Biochemist: What surface does the binder cover on this target, a carboxypeptidase regulatory-like domain-containing protein from Planctomycetota? The binder has 65 residues.

Target: MRTLESLKMTKWNLIFGLSLGLLGCAPAQPTGDVIDTVPASGILTHKGAPIEFYQVLFFPKDSRPAMGVTDAEGRFTLGTNELGDGAVAGSHKVAVTWVGPPSTNPNEGMTEFTSPPPPKVKLDPKYSDPETSGLVLEVPESGSAELKVELP

Starting binder: QKNYSKKFFRLYKKAQKITKGANLKDMMIKAKIAEEFLKKDPDDDFDEEEFKKFFLEKFKEYLNQ

Predicted starting complex, target first:
Amino acid sequence: MRTLESLKMTKWNLIFGLSLGLLGCAPAQPTGDVIDTVPASGILTHKGAPIEFYQVLFFPKDSRPAMGVTDAEGRFTLGTNELGDGAVAGSHKVAVTWVGPPSTNPNEGMTEFTSPPPPKVKLDPKYSDPETSGLVLEVPESGSAELKVELP
Amino acid sequence: QKNYSKKFFRLYKKAQKITKGANLKDMMIKAKIAEEFLKKDPDDDFDEEEFKKFFLEKFKEYLNQ
């Protein structure tokens, strides 16, 4: 007797839980449009060498940029809505800025905090602005894991 | 179209001056806040203190999620 009633209630509760979940499960969703993205990752090099702890920004024509931070091999994975969810397909103006290693302070980002150490290599400032960088890359509709941001 | 990315980048740079950090999640939040502010259709000569107040309120809100 308990087994049949428990199975019925469980199945019905899952359906009602989904409905209640739609009403309640997204109240903490941060604002901002959900943008349709494709996978987008690649490598950042300066004079043929990978560079670590740089933010890479891919600016599409009509929406917010996709962004990522490079690792020790100069690899980055772009995100737009969520970490690593990719970029809008199409042409992008690219900018590169030093951000340094991540802070260990959990409260950092609210107020003033310690600046990162300076980079070992000084990049031409033009690369930090999508309007001056001269860097344009195409993100294909199928996505790419071979985006190459090359700073001469 | 070109004006959008130029206005966005200007706001994004201001957001980075208000709070500094290498946390990619925080940087994506800054981008979302700049996008939200642009939806208000501010004048080209928008009040920088208005953006700073909007940014601090929204950034605190996002961090509490």

Structural biologist: It lies across strands bearing the target's Q55, L57, F59, M67 and V69, and over the surrounding loops. Structures and binding outcomes here are computer predictions, not measurements. Each design is compared with the parent sequence, the best so far.

Biochemist: In the binder's second helix, E35 forms a salt bridge with target R64, while E36 grazes target T31 and G32. Do E35M and E36D improve complementarity?

Structural biologist: No, predicted binding worsens. M35 rests against R64 without the charge pairing, and D36 makes no lasting contact. The lost salt bridge may matter, but the replacements come together.

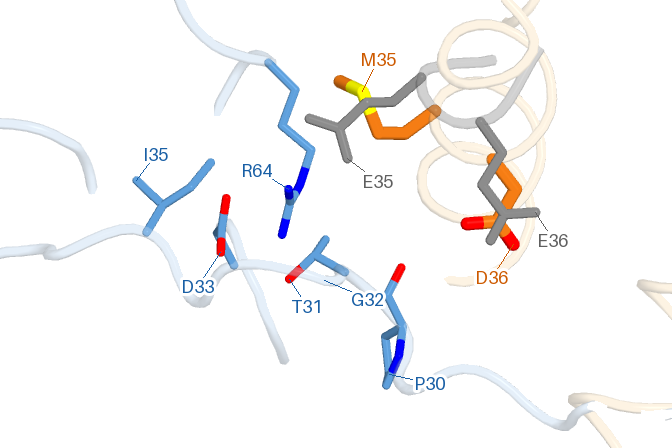
E35M and E36D near target T31, G32, D33 and R64, with old side chains gray, new ones orange and target residues blue. The close-ups each come from a single predicted structure, whose polar contacts are dashed; the text counts only contacts that most of the models share.

Biochemist: F9, in the binder's first helix, touches target F59, D129 and P130. With F9W, would you expect a stronger or weaker binder?

Structural biologist: Neither; it is predicted to be comparable. Tryptophan keeps those neighbors and hydrogen-bonds to D129, with no evident benefit.

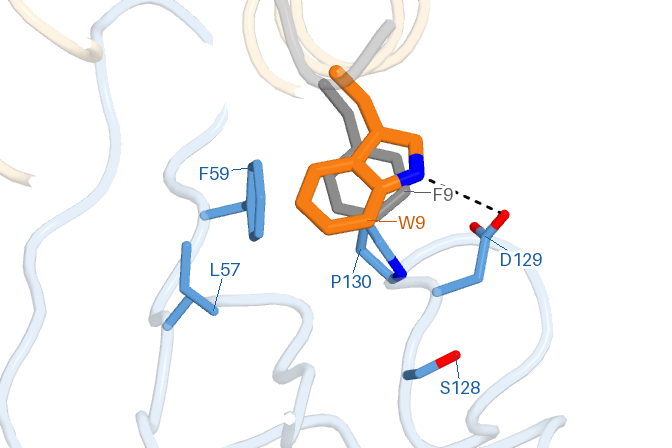
F9W beside target F59, D129 and P130.

Biochemist: The binder's second-helix L24 sits against target M67, G68, V69 and L83. Would L24I be a stronger or weaker candidate?

Structural biologist: Neither; it seems equivalent in the model. Isoleucine covers the same greasy patch, probably because its size and character are similar.

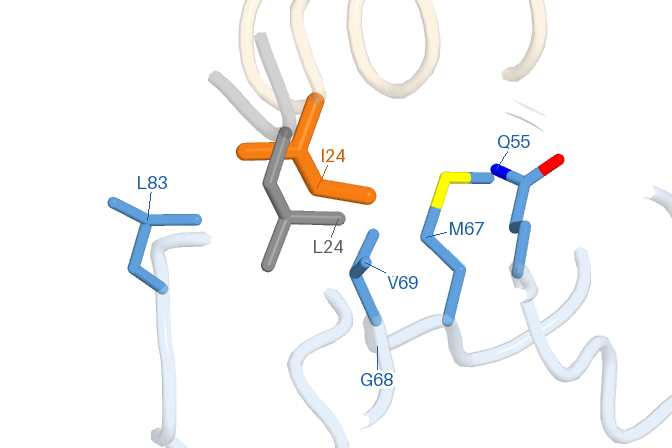
L24I against target M67, G68, V69 and L83.

Biochemist: Binder S5, in the first helix, skims target F59, P60 and E131; loop residue N23 has no stable partner. Do S5M and N23S improve the fit?

Structural biologist: Yes, predicted binding improves, and both enter the parent sequence. M5 reaches target F59, K93 and P130, while S23 stays out of contact. Binder E35 also gains a hydrogen bond to target R64's backbone. Methionine's nonpolar packing is a plausible cause, though it isn't tested alone.

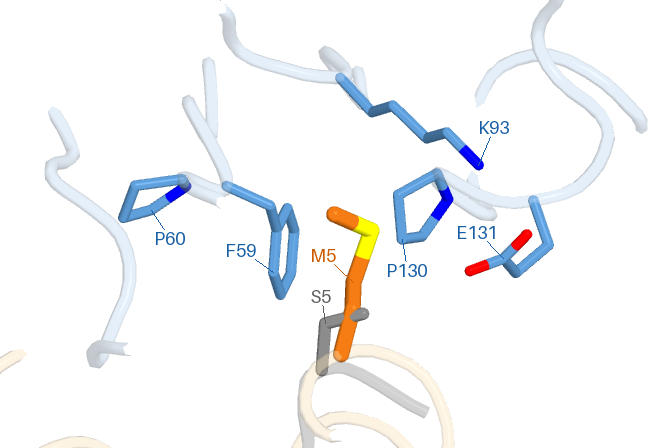
S5M near target F59, K93 and P130.

Biochemist: Back to binder L24, on the target's M67 and L83 patch. Would you call L24E stronger or weaker?

Structural biologist: Weaker, by prediction. Glutamate hydrogen-bonds to target V69's backbone but leaves M67 and G68. A charge probably suits this oily surface poorly.

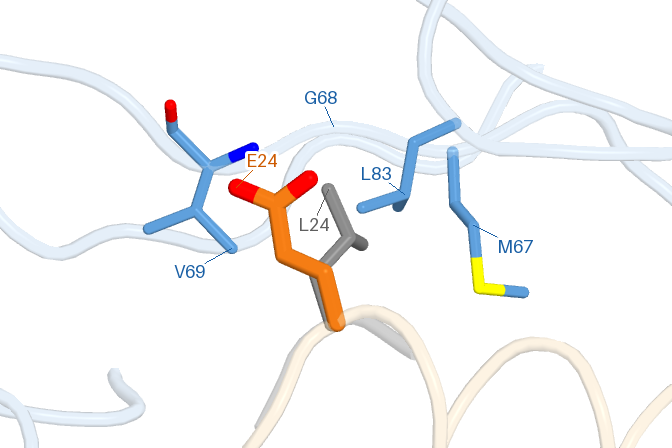
L24E by target M67, G68, V69 and L83.

Biochemist: In the binder's second helix, M27 contacts target Q55 and V99, and E35 pairs with target R64. Would M27R with E35W be a stronger or weaker candidate?

Structural biologist: Weaker, the model suggests. R27 retains only V99, and W35 leans on target S63 and R64 without a salt bridge or backbone bond. Either replacement could be responsible.

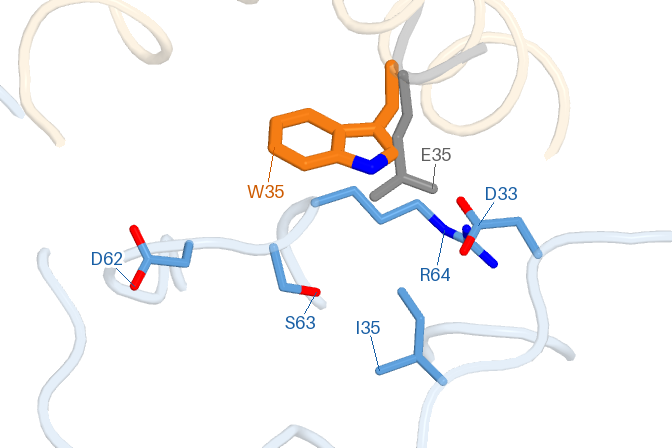
E35W near target D33, S63 and R64.

Biochemist: Does F9Y, where the binder's phenylalanine meets target F59, D129 and P130, improve complementarity?

Structural biologist: No, computed binding worsens. Tyrosine keeps that packing and adds a hydrogen bond to target S128's backbone. Since tryptophan is tolerated, bulk is an unlikely cause, and the contacts leave the decline unexplained.

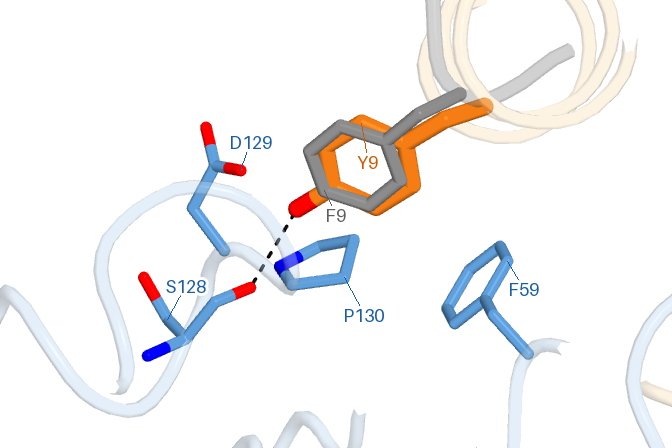
F9Y with target F59, S128, D129 and P130.

Biochemist: Binder K25, in the second helix, only brushes target L83. Would K25R bind more strongly or weakly?

Structural biologist: Neither; the prediction is much as before. Arginine is just as peripheral, so the swap probably changes little.

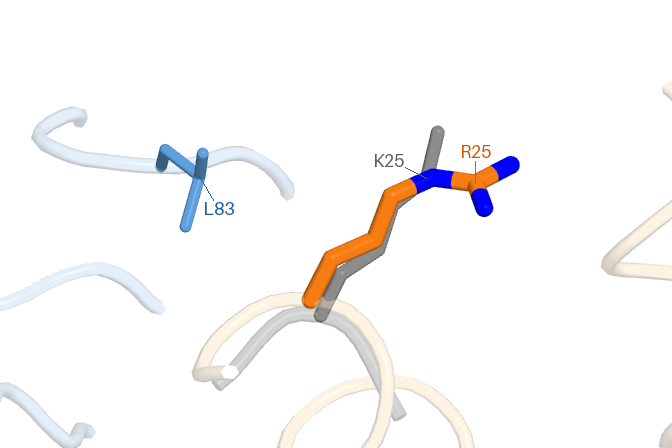
K25R near target L83.

Biochemist: Binder E35 pairs with target R64 but also lies near the acidic target D33. Would E35K be a stronger or weaker candidate?

Structural biologist: Far weaker, it seems: the model cannot place the binder reliably. There are no contacts to interpret, but lysine would presumably repel R64.

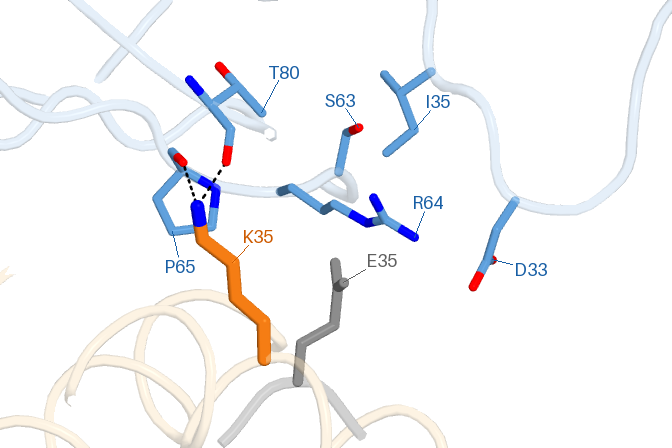
E35K with target D33 and R64.

Biochemist: The binder's second-helix A31 lightly touches target R64 and M67, and its terminal Q65 has no steady partner. Do A31R and Q65P improve the fit?

Structural biologist: No, predicted binding is essentially unchanged. P65 of the binder stays free, while R31 hydrogen-bonds to the backbones of target P65, G79 and T80. Its charge sits near target R64, however, and binder M28 loses G79 and T80, so gains and losses may cancel.

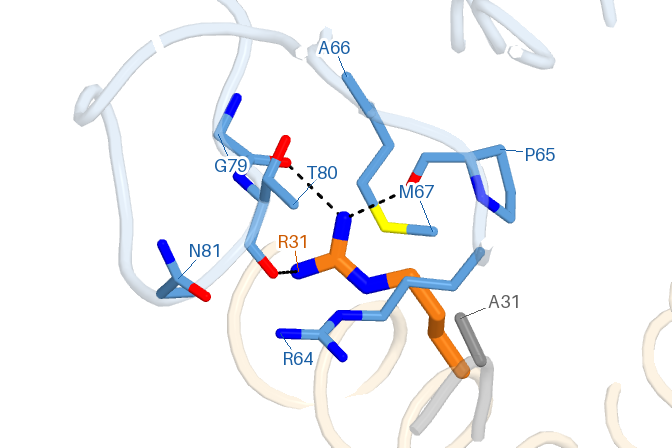
A31R among target R64, P65, M67, G79 and T80.

Biochemist: Y4, in the binder's first helix, lies on target D62 and S63. Would you call Y4F stronger or weaker?

Structural biologist: Stronger in the prediction, so F4 joins the parent sequence. The ring keeps both neighbors, while binder K32 lets go of target N81. The contacts don't explain the gain; perhaps the hydroxyl was costly to shield from water.

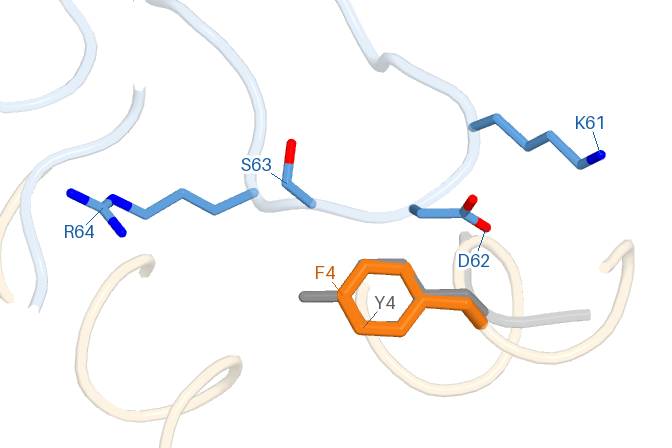
Y4F beside target D62 and S63.

Biochemist: Binder E35 holds target R64 by both side chain and backbone. Would E35D be a stronger or weaker candidate?

Structural biologist: Much weaker, it appears from the model. Aspartate keeps the salt bridge but loses the backbone bond, and binder A31, lately resting on R64, loses that contact. Reach probably matters alongside charge.

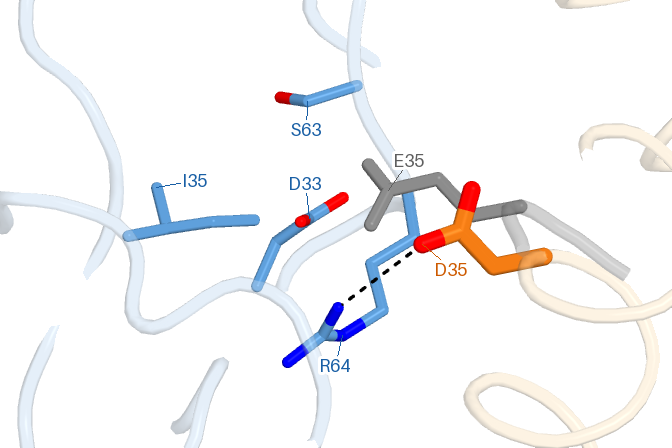
E35D near target D33, S63 and R64.

Biochemist: Binder L24 now touches target M67, G68 and L83, and E35 still engages target R64. Do L24Q and E35I improve complementarity?

Structural biologist: No, predicted binding worsens sharply, and the binder shifts. Q24 trades M67 and G68 for target V69, and I35 merely rests on R64. Polarity on the oily patch and the missing salt bridge could both contribute.

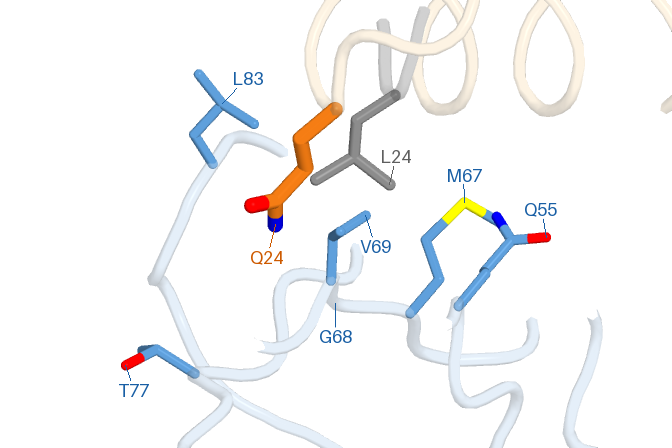
L24Q near target M67, G68, V69 and L83.

Biochemist: A22, in the loop between the binder's first two helices, has no persistent contact in this parent. Would A22R give a stronger or weaker binder?

Structural biologist: Stronger, as modelled, and it is carried forward. Arginine hydrogen-bonds to the backbones of target V99, P101 and T114 and lies against P116. Its length and multiple donors likely suit the carbonyls of this proline-rich loop.

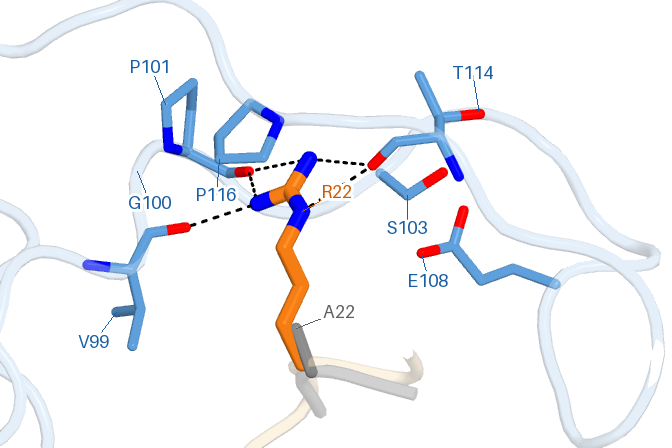
R22 from the A22R replacement, with target V99, P101, T114 and P116.

Biochemist: Binder A31 rests on target R64. Would A31V be a stronger or weaker candidate?

Structural biologist: Far weaker, the prediction suggests. Valine adds contact with target P65, but binder L24 loses target M67. Flexible arginine was accommodated alongside Q65P, so the trouble may be branching next to the helix backbone rather than size.

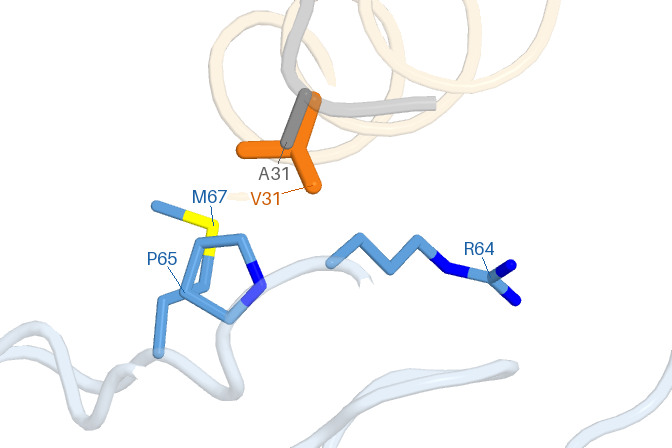
A31V by target R64, P65 and M67.

Biochemist: Binder L24 covers target M67, G68, V69 and L83, while third-helix L63 grazes target M110. Do L24Y and L63D improve the fit?

Structural biologist: No, computed binding falls steeply. Y24 hydrogen-bonds to the backbones of target M67 and G79 but loses V69, and binder M28 loses L83. D63 finds no lasting partner. The ring may crowd the patch, though its effect can't be separated from L63D's.

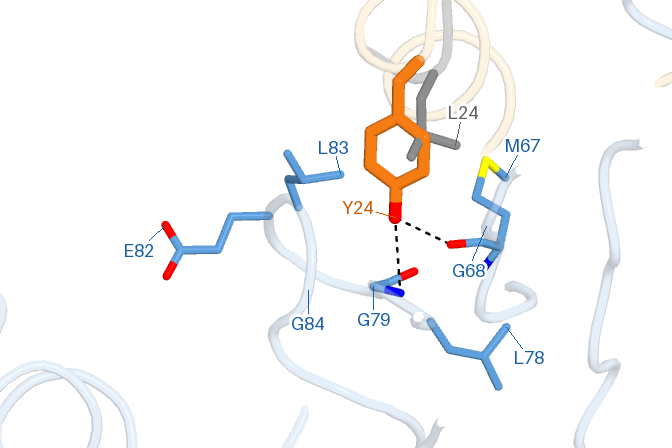
L24Y near target M67, G68, G79 and L83.

Biochemist: With R22 in the parent, binder E35 still grips target R64. Would you call E35D stronger or weaker here?

Structural biologist: Weaker again by prediction, though less drastically. The salt bridge survives, but the backbone bond and binder A31's contact with R64 go, and D35 sits near target D33's like charge. The shorter acid probably places its charge less well.

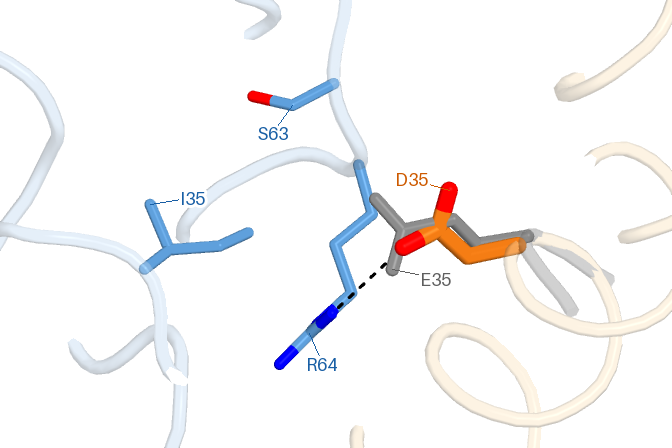
E35D beside target I35, S63 and R64.

Biochemist: Which design is best overall?

Structural biologist: The one carrying Y4F, S5M, A22R and N23S. It is predicted to bind far better than the start, with a confidently modelled interface.

Final binder: QKNFMKKFFRLYKKAQKITKGRSLKDMMIKAKIAEEFLKKDPDDDFDEEEFKKFFLEKFKEYLNQ

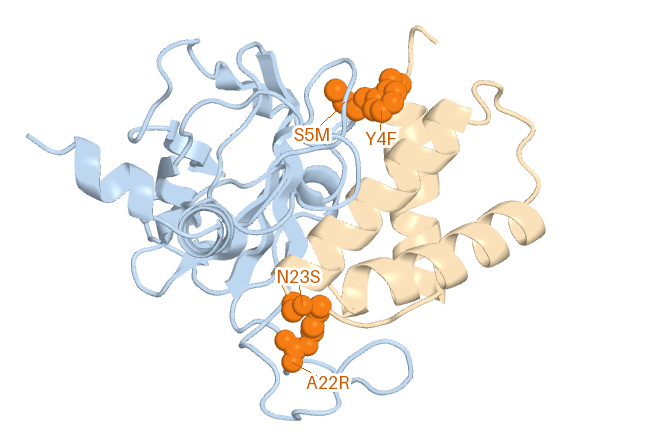
The final complex, with the target pale blue, the binder pale orange and side chains that differ from the start as orange spheres.

Biochemist: What does this target want from a binder?

Structural biologist: The predictions favor nonpolar side chains around target F59: binder M5, F8, and phenylalanine or tryptophan at 9, with F4 on the adjoining loop. They favor leucine or isoleucine at binder 24 on the target's M67, V69 and L83 patch, arginine at 22 for the loop backbone, and glutamate at 35, beside A31, for target R64. Binder Y12, M27, M28 and K39 also contact the target, but none is varied alone.

On the binder, they argue against shortening or reversing the charge at 35, glutamate at 24, valine at 31 and tyrosine at 9. Neutral replacements at 35 and glutamine or tyrosine at 24 also fare poorly, though only in combinations. An added hydrogen bond does not by itself ensure better predicted binding.